User: The target is ribosomal-protein-alanine acetyltransferase from Thermogymnomonas acidicola: MFTIYNPLQYTYVAVRPYRDSDFEAIVEIERLSFPVGAYSRRMLRHMLNEEGSRTLVYEDGRVLGYITAIPLDTVSFDVESIAVLPEAQGRGIGRQLLSAVEELMAQEGFTVSILEVREKNSGAIRFYQNMGYRIISFMPKYYREEFEGSRGAYRMLKFIGQER

The starting minibinder is: MDELEELKEELASGLKSPGLRDKFEEVYRALKEAAGDDPTNKEAAEAVLERVFPSFKEEEEEEEEEEEEEEEED

The predicted pose of the binder on its target:
Amino acid sequence: MFTIYNPLQYTYVAVRPYRDSDFEAIVEIERLSFPVGAYSRRMLRHMLNEEGSRTLVYEDGRVLGYITAIPLDTVSFDVESIAVLPEAQGRGIGRQLLSAVEELMAQEGFTVSILEVREKNSGAIRFYQNMGYRIISFMPKYYREEFEGSRGAYRMLKFIGQER
Amino acid sequence: MDELEELKEELASGLKSPGLRDKFEEVYRALKEAAGDDPTNKEAAEAVLERVFPSFKEEEEEEEEEEEEEEEED
């Protein structure tokens, strides 16, 4: 079998795997992208070191964005975090990061992305919908702590395995 | 025949709340529609259904905890 399962090299030329030297850039991206609720340094280190996690960065002169996917089981994965520097937003970087990680995970045998997103995070909901995710349920008390007056989450899903 | 529907019925029977059973049914319908006739997506939909079901049980239990906390405080 002829395997060309690293399409990132030809389609996503600015997207590459995370390296430990990128950690401080990711911390800065989090701080600038989420003035409230950003992951702490400790939480980022834990997420980035999660067993089986896949973190990609978008680099064009410097790291401008990142995405982390975490396997949930043998067929599904979670998009745990995605962020793009505010001054780099609107350039399709988030779309490229998400598409790249979907292709990476599909090559590894995953067929579905499933995630929970806070009800009040309308920006993230819209982003995922534009990328082909669909809402499959609403859970009004999913989170123990409120965010903007809600404990609710939407569960969203996209089947990804067929393209490859 | 329809393994996704059979799984949904088996799991839903474990929910006591009619409201949560209705919400779980909505998840099933959304998955069925998304999966279509693709065999790989149908298998993935079954896995997703199993993966999300525990959160419905947790929501049932959380509602009971909230009622207990409100009664004790007041």
């Amino acid at each position: 079998m002829f395997t060309i399962y690293n399409p990132l090299q030809y389609t996503y030329v600015a997207v590459r795997p995370y390296r430990d030297s990128d950690f401080e850039a990711i911390v800065e991206i989090e701080r600038l992208s989420f003035p409230v609720g950003a992951y702490s340094r400790r939480m980022l280190r834990h997420m980035l070191n999660e067993e089986g996690s896949r973190t990609l960065v978008y680099e064009d002169g410097r790291v401008l964005g990142y995405i982390t996917a975490i396997p949930l089981d043998t067929v599904s994965f979670d998009v745990e975090s995605i962020a793009v520097l505010p001054e780099a937003q609107g350039r399709g970087i988030g779309r490229q990061l998400l598409s790249a990680v979907e292709e990476l995970m599909a090559q590894e045998g995953f067929t579905v992305s499933i995630l929970e997103v806070r009800e009040k995070n309308s920006g993230a909901i819209r982003f995922y919908q534009n990328m082909g995710y669909r809402i499959i349920s609403f859970m009004p008390k999913y989170y123990r702590e409120e965010f903007e007056g809600s404990r609710g989450a939407y569960r969203m899903l996209k089947f990804i395995g067929q393209e490859r | 025949m329809d393994e996704l529907e059979e799984l949904k019925e088996e799991l839903a029977s474990g929910l006591k709340s009619p409201g949560l059973r209705d919400k779980f049914e909505e998840v099933y319908r959304a998955l069925k529609e998304a999966a279509g006739d693709d065999p790989t997506n149908k298998e993935a939909a079954e896995a997703v259904l199993e993966r999300v079901f525990p959160s419905f049980k947790e929501e049932e239990e959380e509602e009971e905890e909230e009622e207990e906390e409100e009664e004790e405080e007041d």

Where do they meet?

Advisor: The binder's second and third helices lie across the target's strands, covering hydrophobic Val112, Ile136, Leu157 and Phe159. The target's Arg134 and Arg155 add charge, and its loops supply Leu72, Asp73, Val75 and Lys141. All structures and outcomes here are computed, so gains and losses describe predicted interface quality, untested by experiment. Each variant is compared with the incumbent, the best design so far.

User: What happens on changing the binder's arginine 51 to lysine?

Advisor: Arg51, in the third helix, rests against the target's Leu72. The substitution is a predicted loss. No reliable binding arrangement emerges, suggesting that positive charge alone cannot replace arginine here.

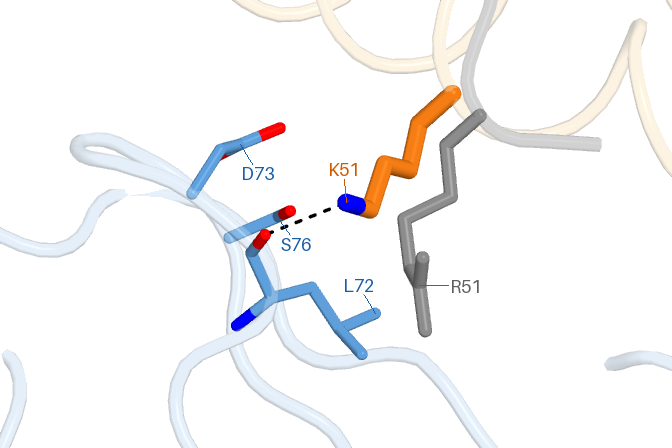
Arginine 51 to lysine near target Leu72 and Asp73, with the old side chain gray, the new orange and target residues blue. In every panel, a dashed line is a polar contact in that particular model; the description keeps to bonds found in a majority of the models.

User: And asparagine 41 to arginine?

Advisor: Asn41, early in the third helix, touches the target's Phe159. The prediction is essentially unchanged, so the incumbent stays. Arginine meets the same ring and apparently adds little.

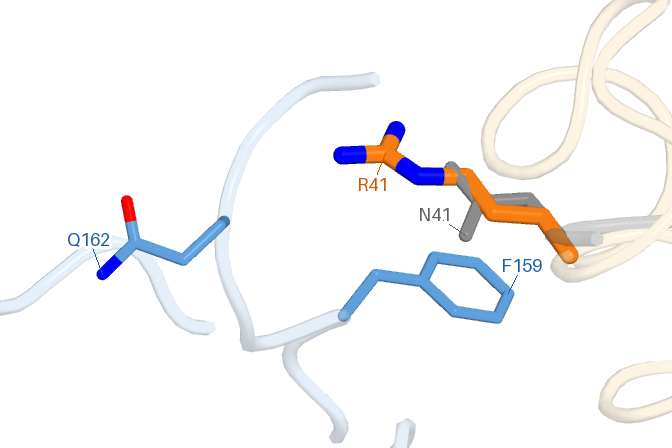
Asparagine 41 to arginine, beside target Phe159 and Gln162.

User: What about asparagine 41 to lysine?

Advisor: Replacing that same neighbor of target Phe159 gives a predicted loss. The binder's placement becomes uncertain. Since arginine is tolerated, charge alone is an unlikely cause.

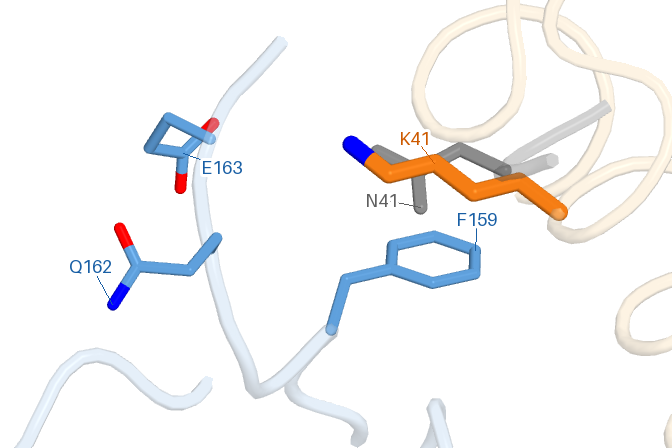
Asparagine 41 to lysine, near target Phe159, Gln162 and Glu163.

User: How does valine 27 to threonine fare?

Advisor: Val27, in the second helix, lies against target Ile136 and Ser137. A large predicted gain makes this variant the incumbent. Threonine keeps both contacts and hydrogen-bonds to Ile136's backbone, while binder Leu31 gains contact with target Phe159. Threonine resembles valine in shape, so its hydroxyl probably anchors the helix to the strand without sacrificing packing.

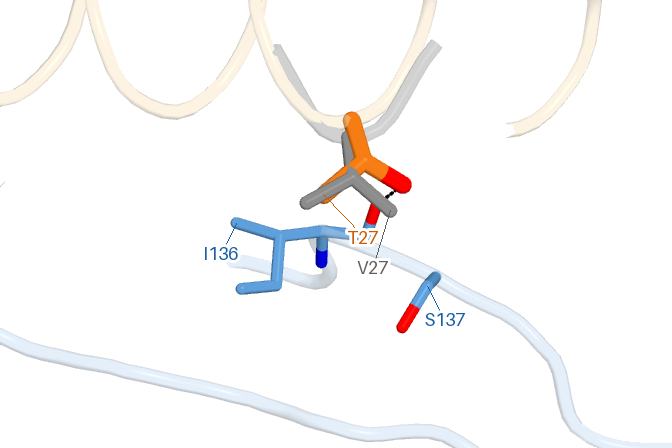
Valine 27 to threonine, with target Ile136 and Ser137.

User: Alanine 45 to serine?

Advisor: Ala45, in the third helix, only grazes target Phe159. The predicted loss is large, leaving no dependable placement. A hydroxyl may be costly to bury beside this hydrophobic surface.

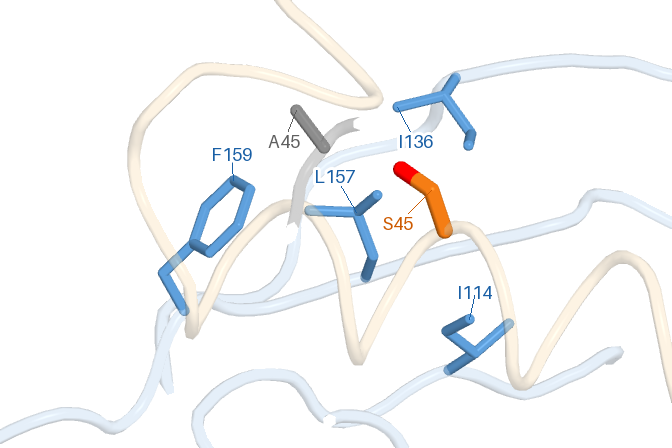
Alanine 45 to serine, overlaid on the earlier pose near target Leu157 and Phe159.

User: What does alanine 34 to glutamine do?

Advisor: Ala34, in the second helix, meets target Arg134 and Phe159. This brings a predicted loss. Glutamine keeps both contacts, but binder Leu31 trades target Phe159 for Ile136 and Leu157, so the longer polar side chain may shift the helix.

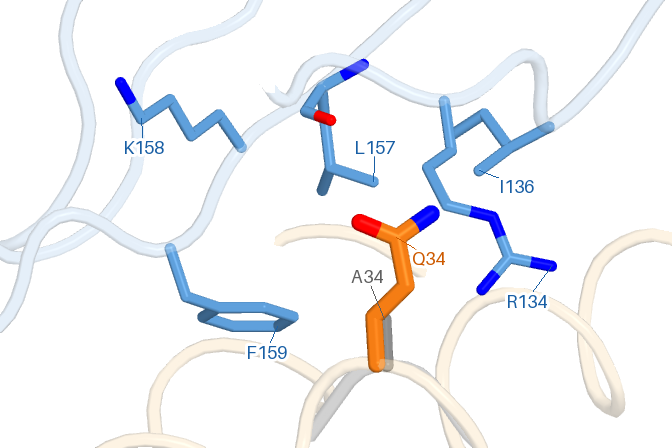
Alanine 34 to glutamine, among target Arg134, Leu157 and Phe159.

User: And glutamate 59 to leucine?

Advisor: Glu59, in the third helix, sits against target Pro140. Neither gain nor loss is predicted, and glutamate stays. Leucine also meets the proline, and binder Leu31 picks up target Leu157. The charge at 59 seems dispensable.

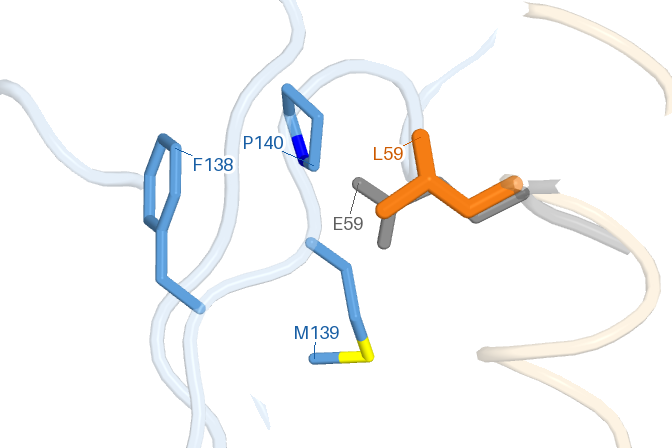
Glutamate 59 to leucine, near target Met139 and Pro140.

User: Glutamate 33 to isoleucine?

Advisor: Glu33, in the second helix, brushes target Arg134. The result is a predicted loss. Isoleucine makes equally slight contact, although binder Leu31 reaches target Leu157. Removing a negative charge near the arginine may be the cost.

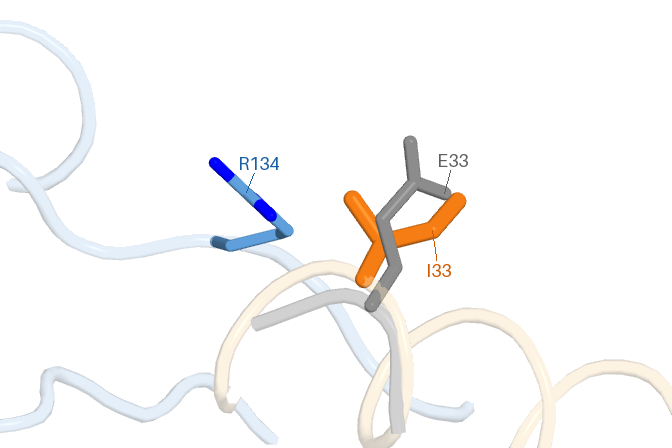
Glutamate 33 to isoleucine, beside target Arg134.

User: What about combining alanine 34 to arginine, alanine 47 to proline, arginine 51 to glutamine and glutamate 59 to arginine?

Advisor: Ala34 meets target Arg134 and Phe159, Ala47 skims target Asp73 and Val75, and Glu59 touches target Pro140. In this incumbent, Arg51 hydrogen-bonds to the target's Leu72 backbone and forms a salt bridge with its Asp73. Together the substitutions produce a large predicted loss, with no convincing complex. Proline may disrupt the helix, and glutamine cannot form the salt bridge, but neither effect is isolated.

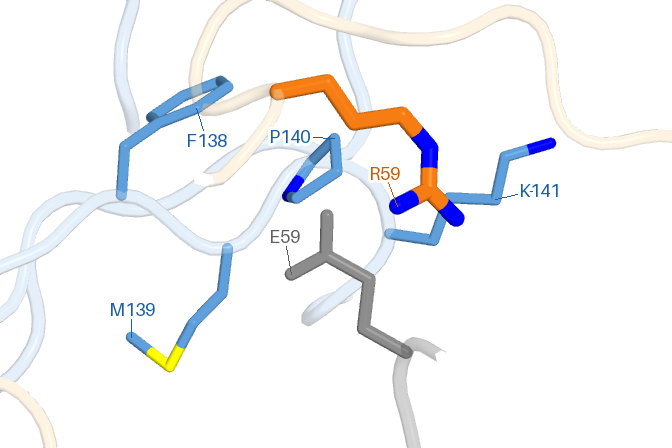
Glutamate 59 to arginine, overlaid on the earlier pose near target Pro140 and Lys141.

User: And aspartate 22 to glutamate, glutamate 50 to arginine, arginine 51 to serine and valine 52 to leucine?

Advisor: Binder Asp22 and Glu50 have no lasting target contacts, while Arg51 engages target Leu72 and Asp73, and Val52 meets target Arg155. A large loss is predicted, and the docking becomes uncertain. Losing the salt bridge or crowding position 52 could contribute.

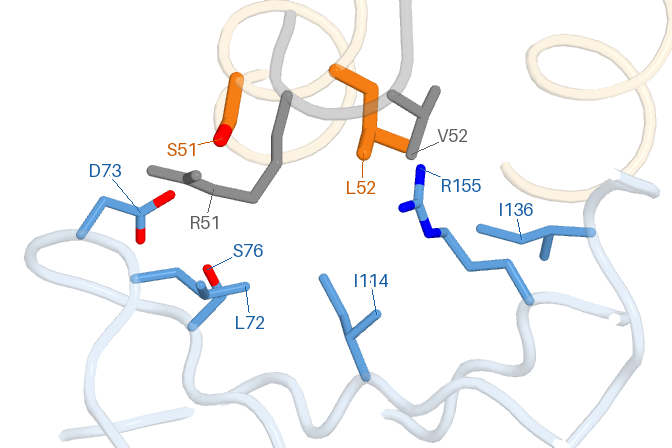
Arginine 51 to serine and valine 52 to leucine, near target Leu72, Asp73 and Arg155.

User: How about alanine 47 to valine?

Advisor: Ala47, in the third helix, scarcely reaches target Asp73 and Val75. This is a predicted gain, and Val47 joins Thr27 in the incumbent. Valine sits against both loop residues, probably filling space that alanine leaves empty.

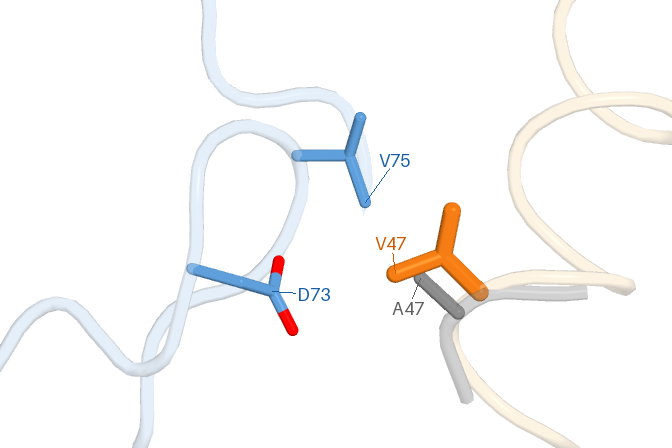
Alanine 47 to valine, with target Asp73 and Val75.

User: Serine 55 to threonine?

Advisor: Ser55, in the third helix, hydrogen-bonds to target Arg155. The prediction holds level, so serine remains. Threonine exchanges that bond for contact with target Met139, perhaps an even trade.

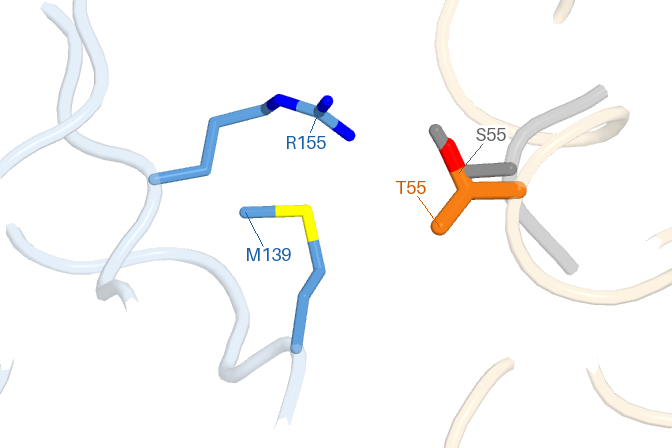
Serine 55 to threonine, near target Met139 and Arg155.

User: What of threonine 27 to methionine, threonine 40 to serine, alanine 44 to phenylalanine and glutamate 66 to aspartate?

Advisor: Thr27 bonds to the target's Ile136 backbone, Thr40 grazes its Thr111, Ala44 meets its Val75, and Glu66 pairs with its Lys141. The variant suffers a large predicted loss and cannot be placed reliably. Methionine lacks the anchoring hydroxyl and phenylalanine may be too bulky, though their effects cannot be separated.

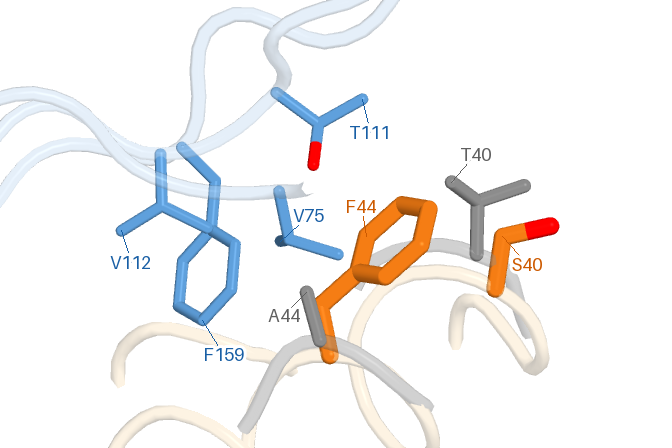
Alanine 44 to phenylalanine and threonine 40 to serine, near target Val75, Thr111 and Phe159.

User: And lysine 23 to isoleucine, glutamate 26 to leucine, asparagine 41 to histidine and alanine 45 to valine?

Advisor: Lys23 skims target Phe138 and Pro140, and binder Glu26 has no steady partner. Asn41 touches target Phe159, which Ala45 grazes. The set gives a large predicted loss. Histidine keeps the ring contact, while Ile23, Leu26 and Val45 only brush target Phe138, Ile136 and Phe159, respectively. Binder Leu31 gains target Leu157, and binder Glu62 gains target Lys141 and a salt bridge to Arg151. These contacts do not explain the loss.

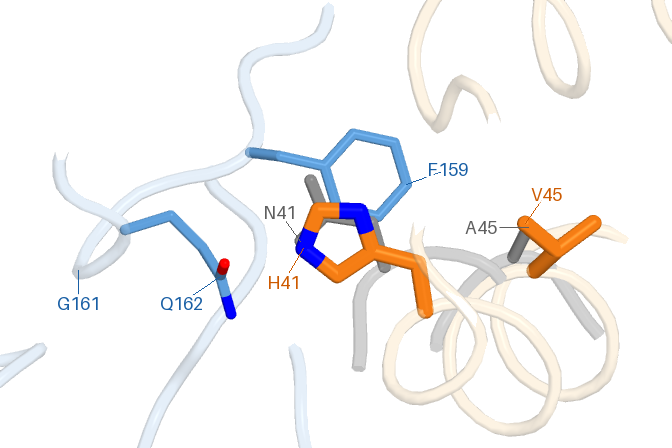
Asparagine 41 to histidine and alanine 45 to valine, near target Phe159 and Gln162.

User: Valine 47 to methionine?

Advisor: Val47 rests on target Asp73 and Val75. A loss is predicted. Methionine retains both contacts, but binder Ala44 loses target Val75, suggesting that the longer side chain props the helix away from the loop.

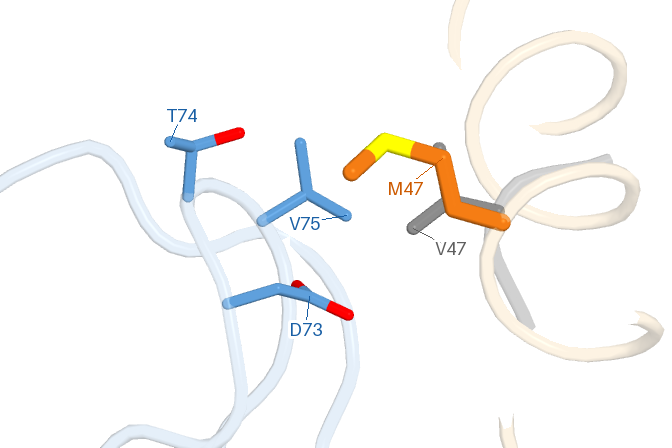
Valine 47 to methionine, beside target Asp73, Thr74 and Val75.

User: What about alanine 30 to glutamate, leucine 31 to phenylalanine, valine 48 to leucine and serine 55 to leucine?

Advisor: Ala30 touches the target's Ile136, Leu31 its Phe159, and Val48 its Val112 and Ile114, while Ser55 bonds to its Arg155. The outcome is a large predicted loss, without a credible binding arrangement. Every replacement is bigger, so together they may overfill the interface.

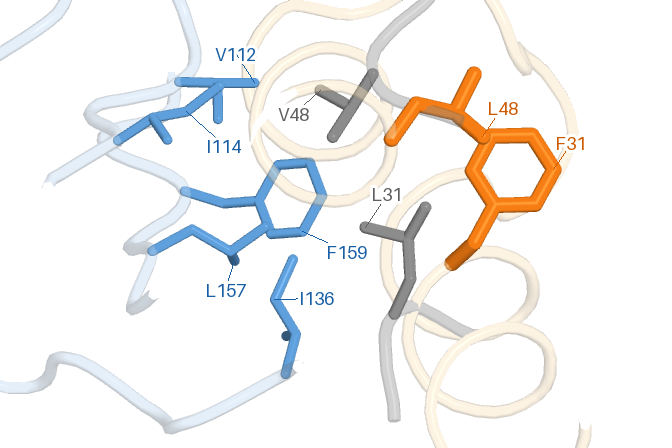
Valine 48 to leucine and leucine 31 to phenylalanine, overlaid on the earlier pose near target Val112, Ile114 and Phe159.

User: And leucine 31 to isoleucine, alanine 34 to isoleucine, arginine 51 to threonine and glutamate 63 to valine?

Advisor: Leu31 and Ala34 meet target Phe159, Arg51 engages target Leu72 and Asp73, and binder Glu63 has no steady partner. A predicted gain carries all four substitutions into the incumbent. Ile31 meets target Ile136, and Ile34 spans target Arg134, Leu157 and Phe159. Thr51 touches target Leu72 and hydrogen-bonds to Asp73, while Val63 stays unengaged. Fuller hydrophobic packing and a compact polar contact may outweigh the lost salt bridge, but no single substitution can be credited.

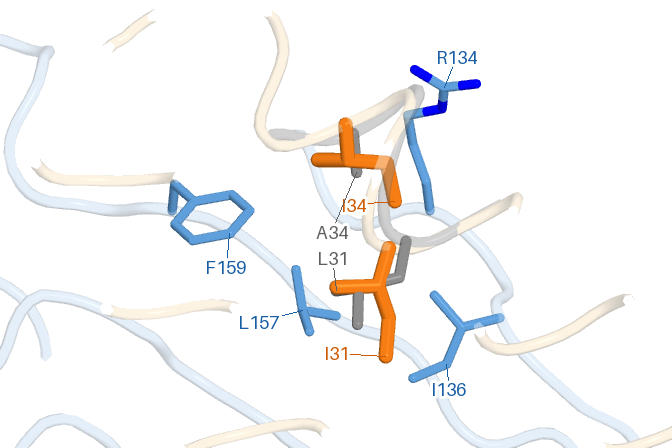
Alanine 34 to isoleucine and leucine 31 to isoleucine, with target Arg134, Ile136, Leu157 and Phe159.

User: Phenylalanine 56 to tyrosine?

Advisor: Phe56, in the third helix, has no consistent target contact. The prediction is about the same, and phenylalanine stays. Tyrosine just reaches target Ser137, probably too lightly to matter.

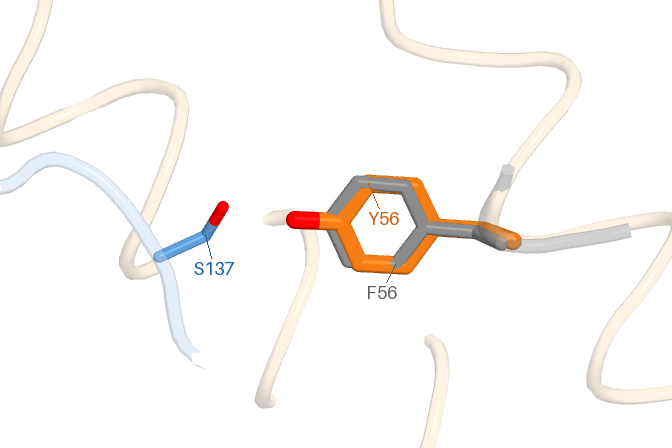
Phenylalanine 56 to tyrosine, near target Ser137.

User: What about threonine 27 to serine, asparagine 41 to serine, threonine 51 to alanine and glutamate 62 to aspartate?

Advisor: Thr27 engages the target's Ile136 and Ser137, Asn41 its Phe159, and Thr51 its Leu72 and Asp73, while Glu62 brushes its Lys141. This is a large predicted loss, with no trustworthy placement. Shortening all four side chains may remove too much packing, along with the hydrogen bond from position 51.

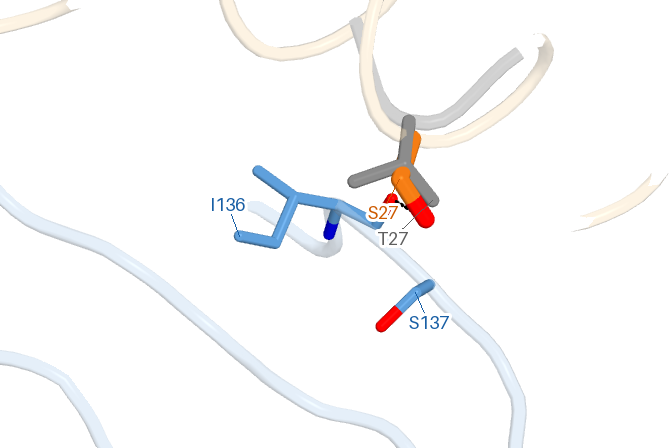
Threonine 27 to serine, beside target Ile136 and Ser137.

User: Which design is best overall?

Advisor: The incumbent carrying Thr27, Ile31, Ile34, Val47, Thr51 and Val63 shows a large predicted gain over the start, with a confidently modelled interface. Its sequence is: MDELEELKEELASGLKSPGLRDKFEETYRAIKEIAGDDPTNKEAAEVVLETVFPSFKEEEEEVEEEEEEEEEED

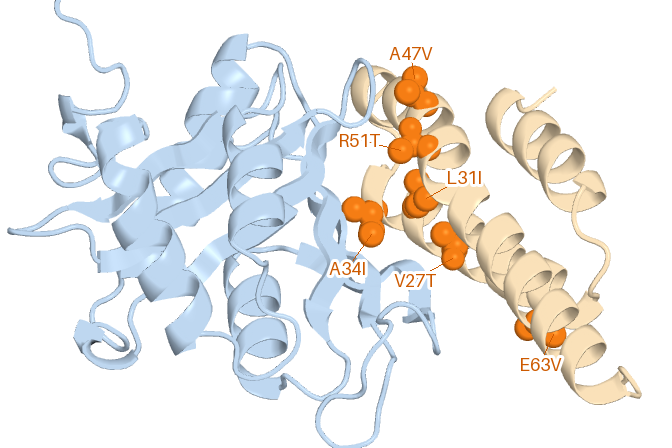
The final complex, with the target pale blue, the binder pale orange and side chains that differ from the start as orange spheres.

User: What does this target want from a binder?

Advisor: The predictions favor close hydrophobic packing bordered by well-placed polar groups. The clearest evidence supports threonine at binder position 27, bonding to the target's Ile136 backbone, and valine at 47, which suits the target's Asp73 and Val75 better than alanine or methionine does.

Isoleucines at 31 and 34 over the strands and threonine at 51 beside target Asp73 are favored as part of a group. The best model also keeps compact Ala30, Ala44, Val48 and Val52 at the interface, sets Asn41 against target Phe159, and pairs Glu33 and Glu66 with target Arg134 and Lys141.

The predictions disfavor serine at 45, glutamine at 34, isoleucine at 33 and lysine at 41 or 51. Less specifically, they argue against enlarging or trimming several closely fitted side chains at once.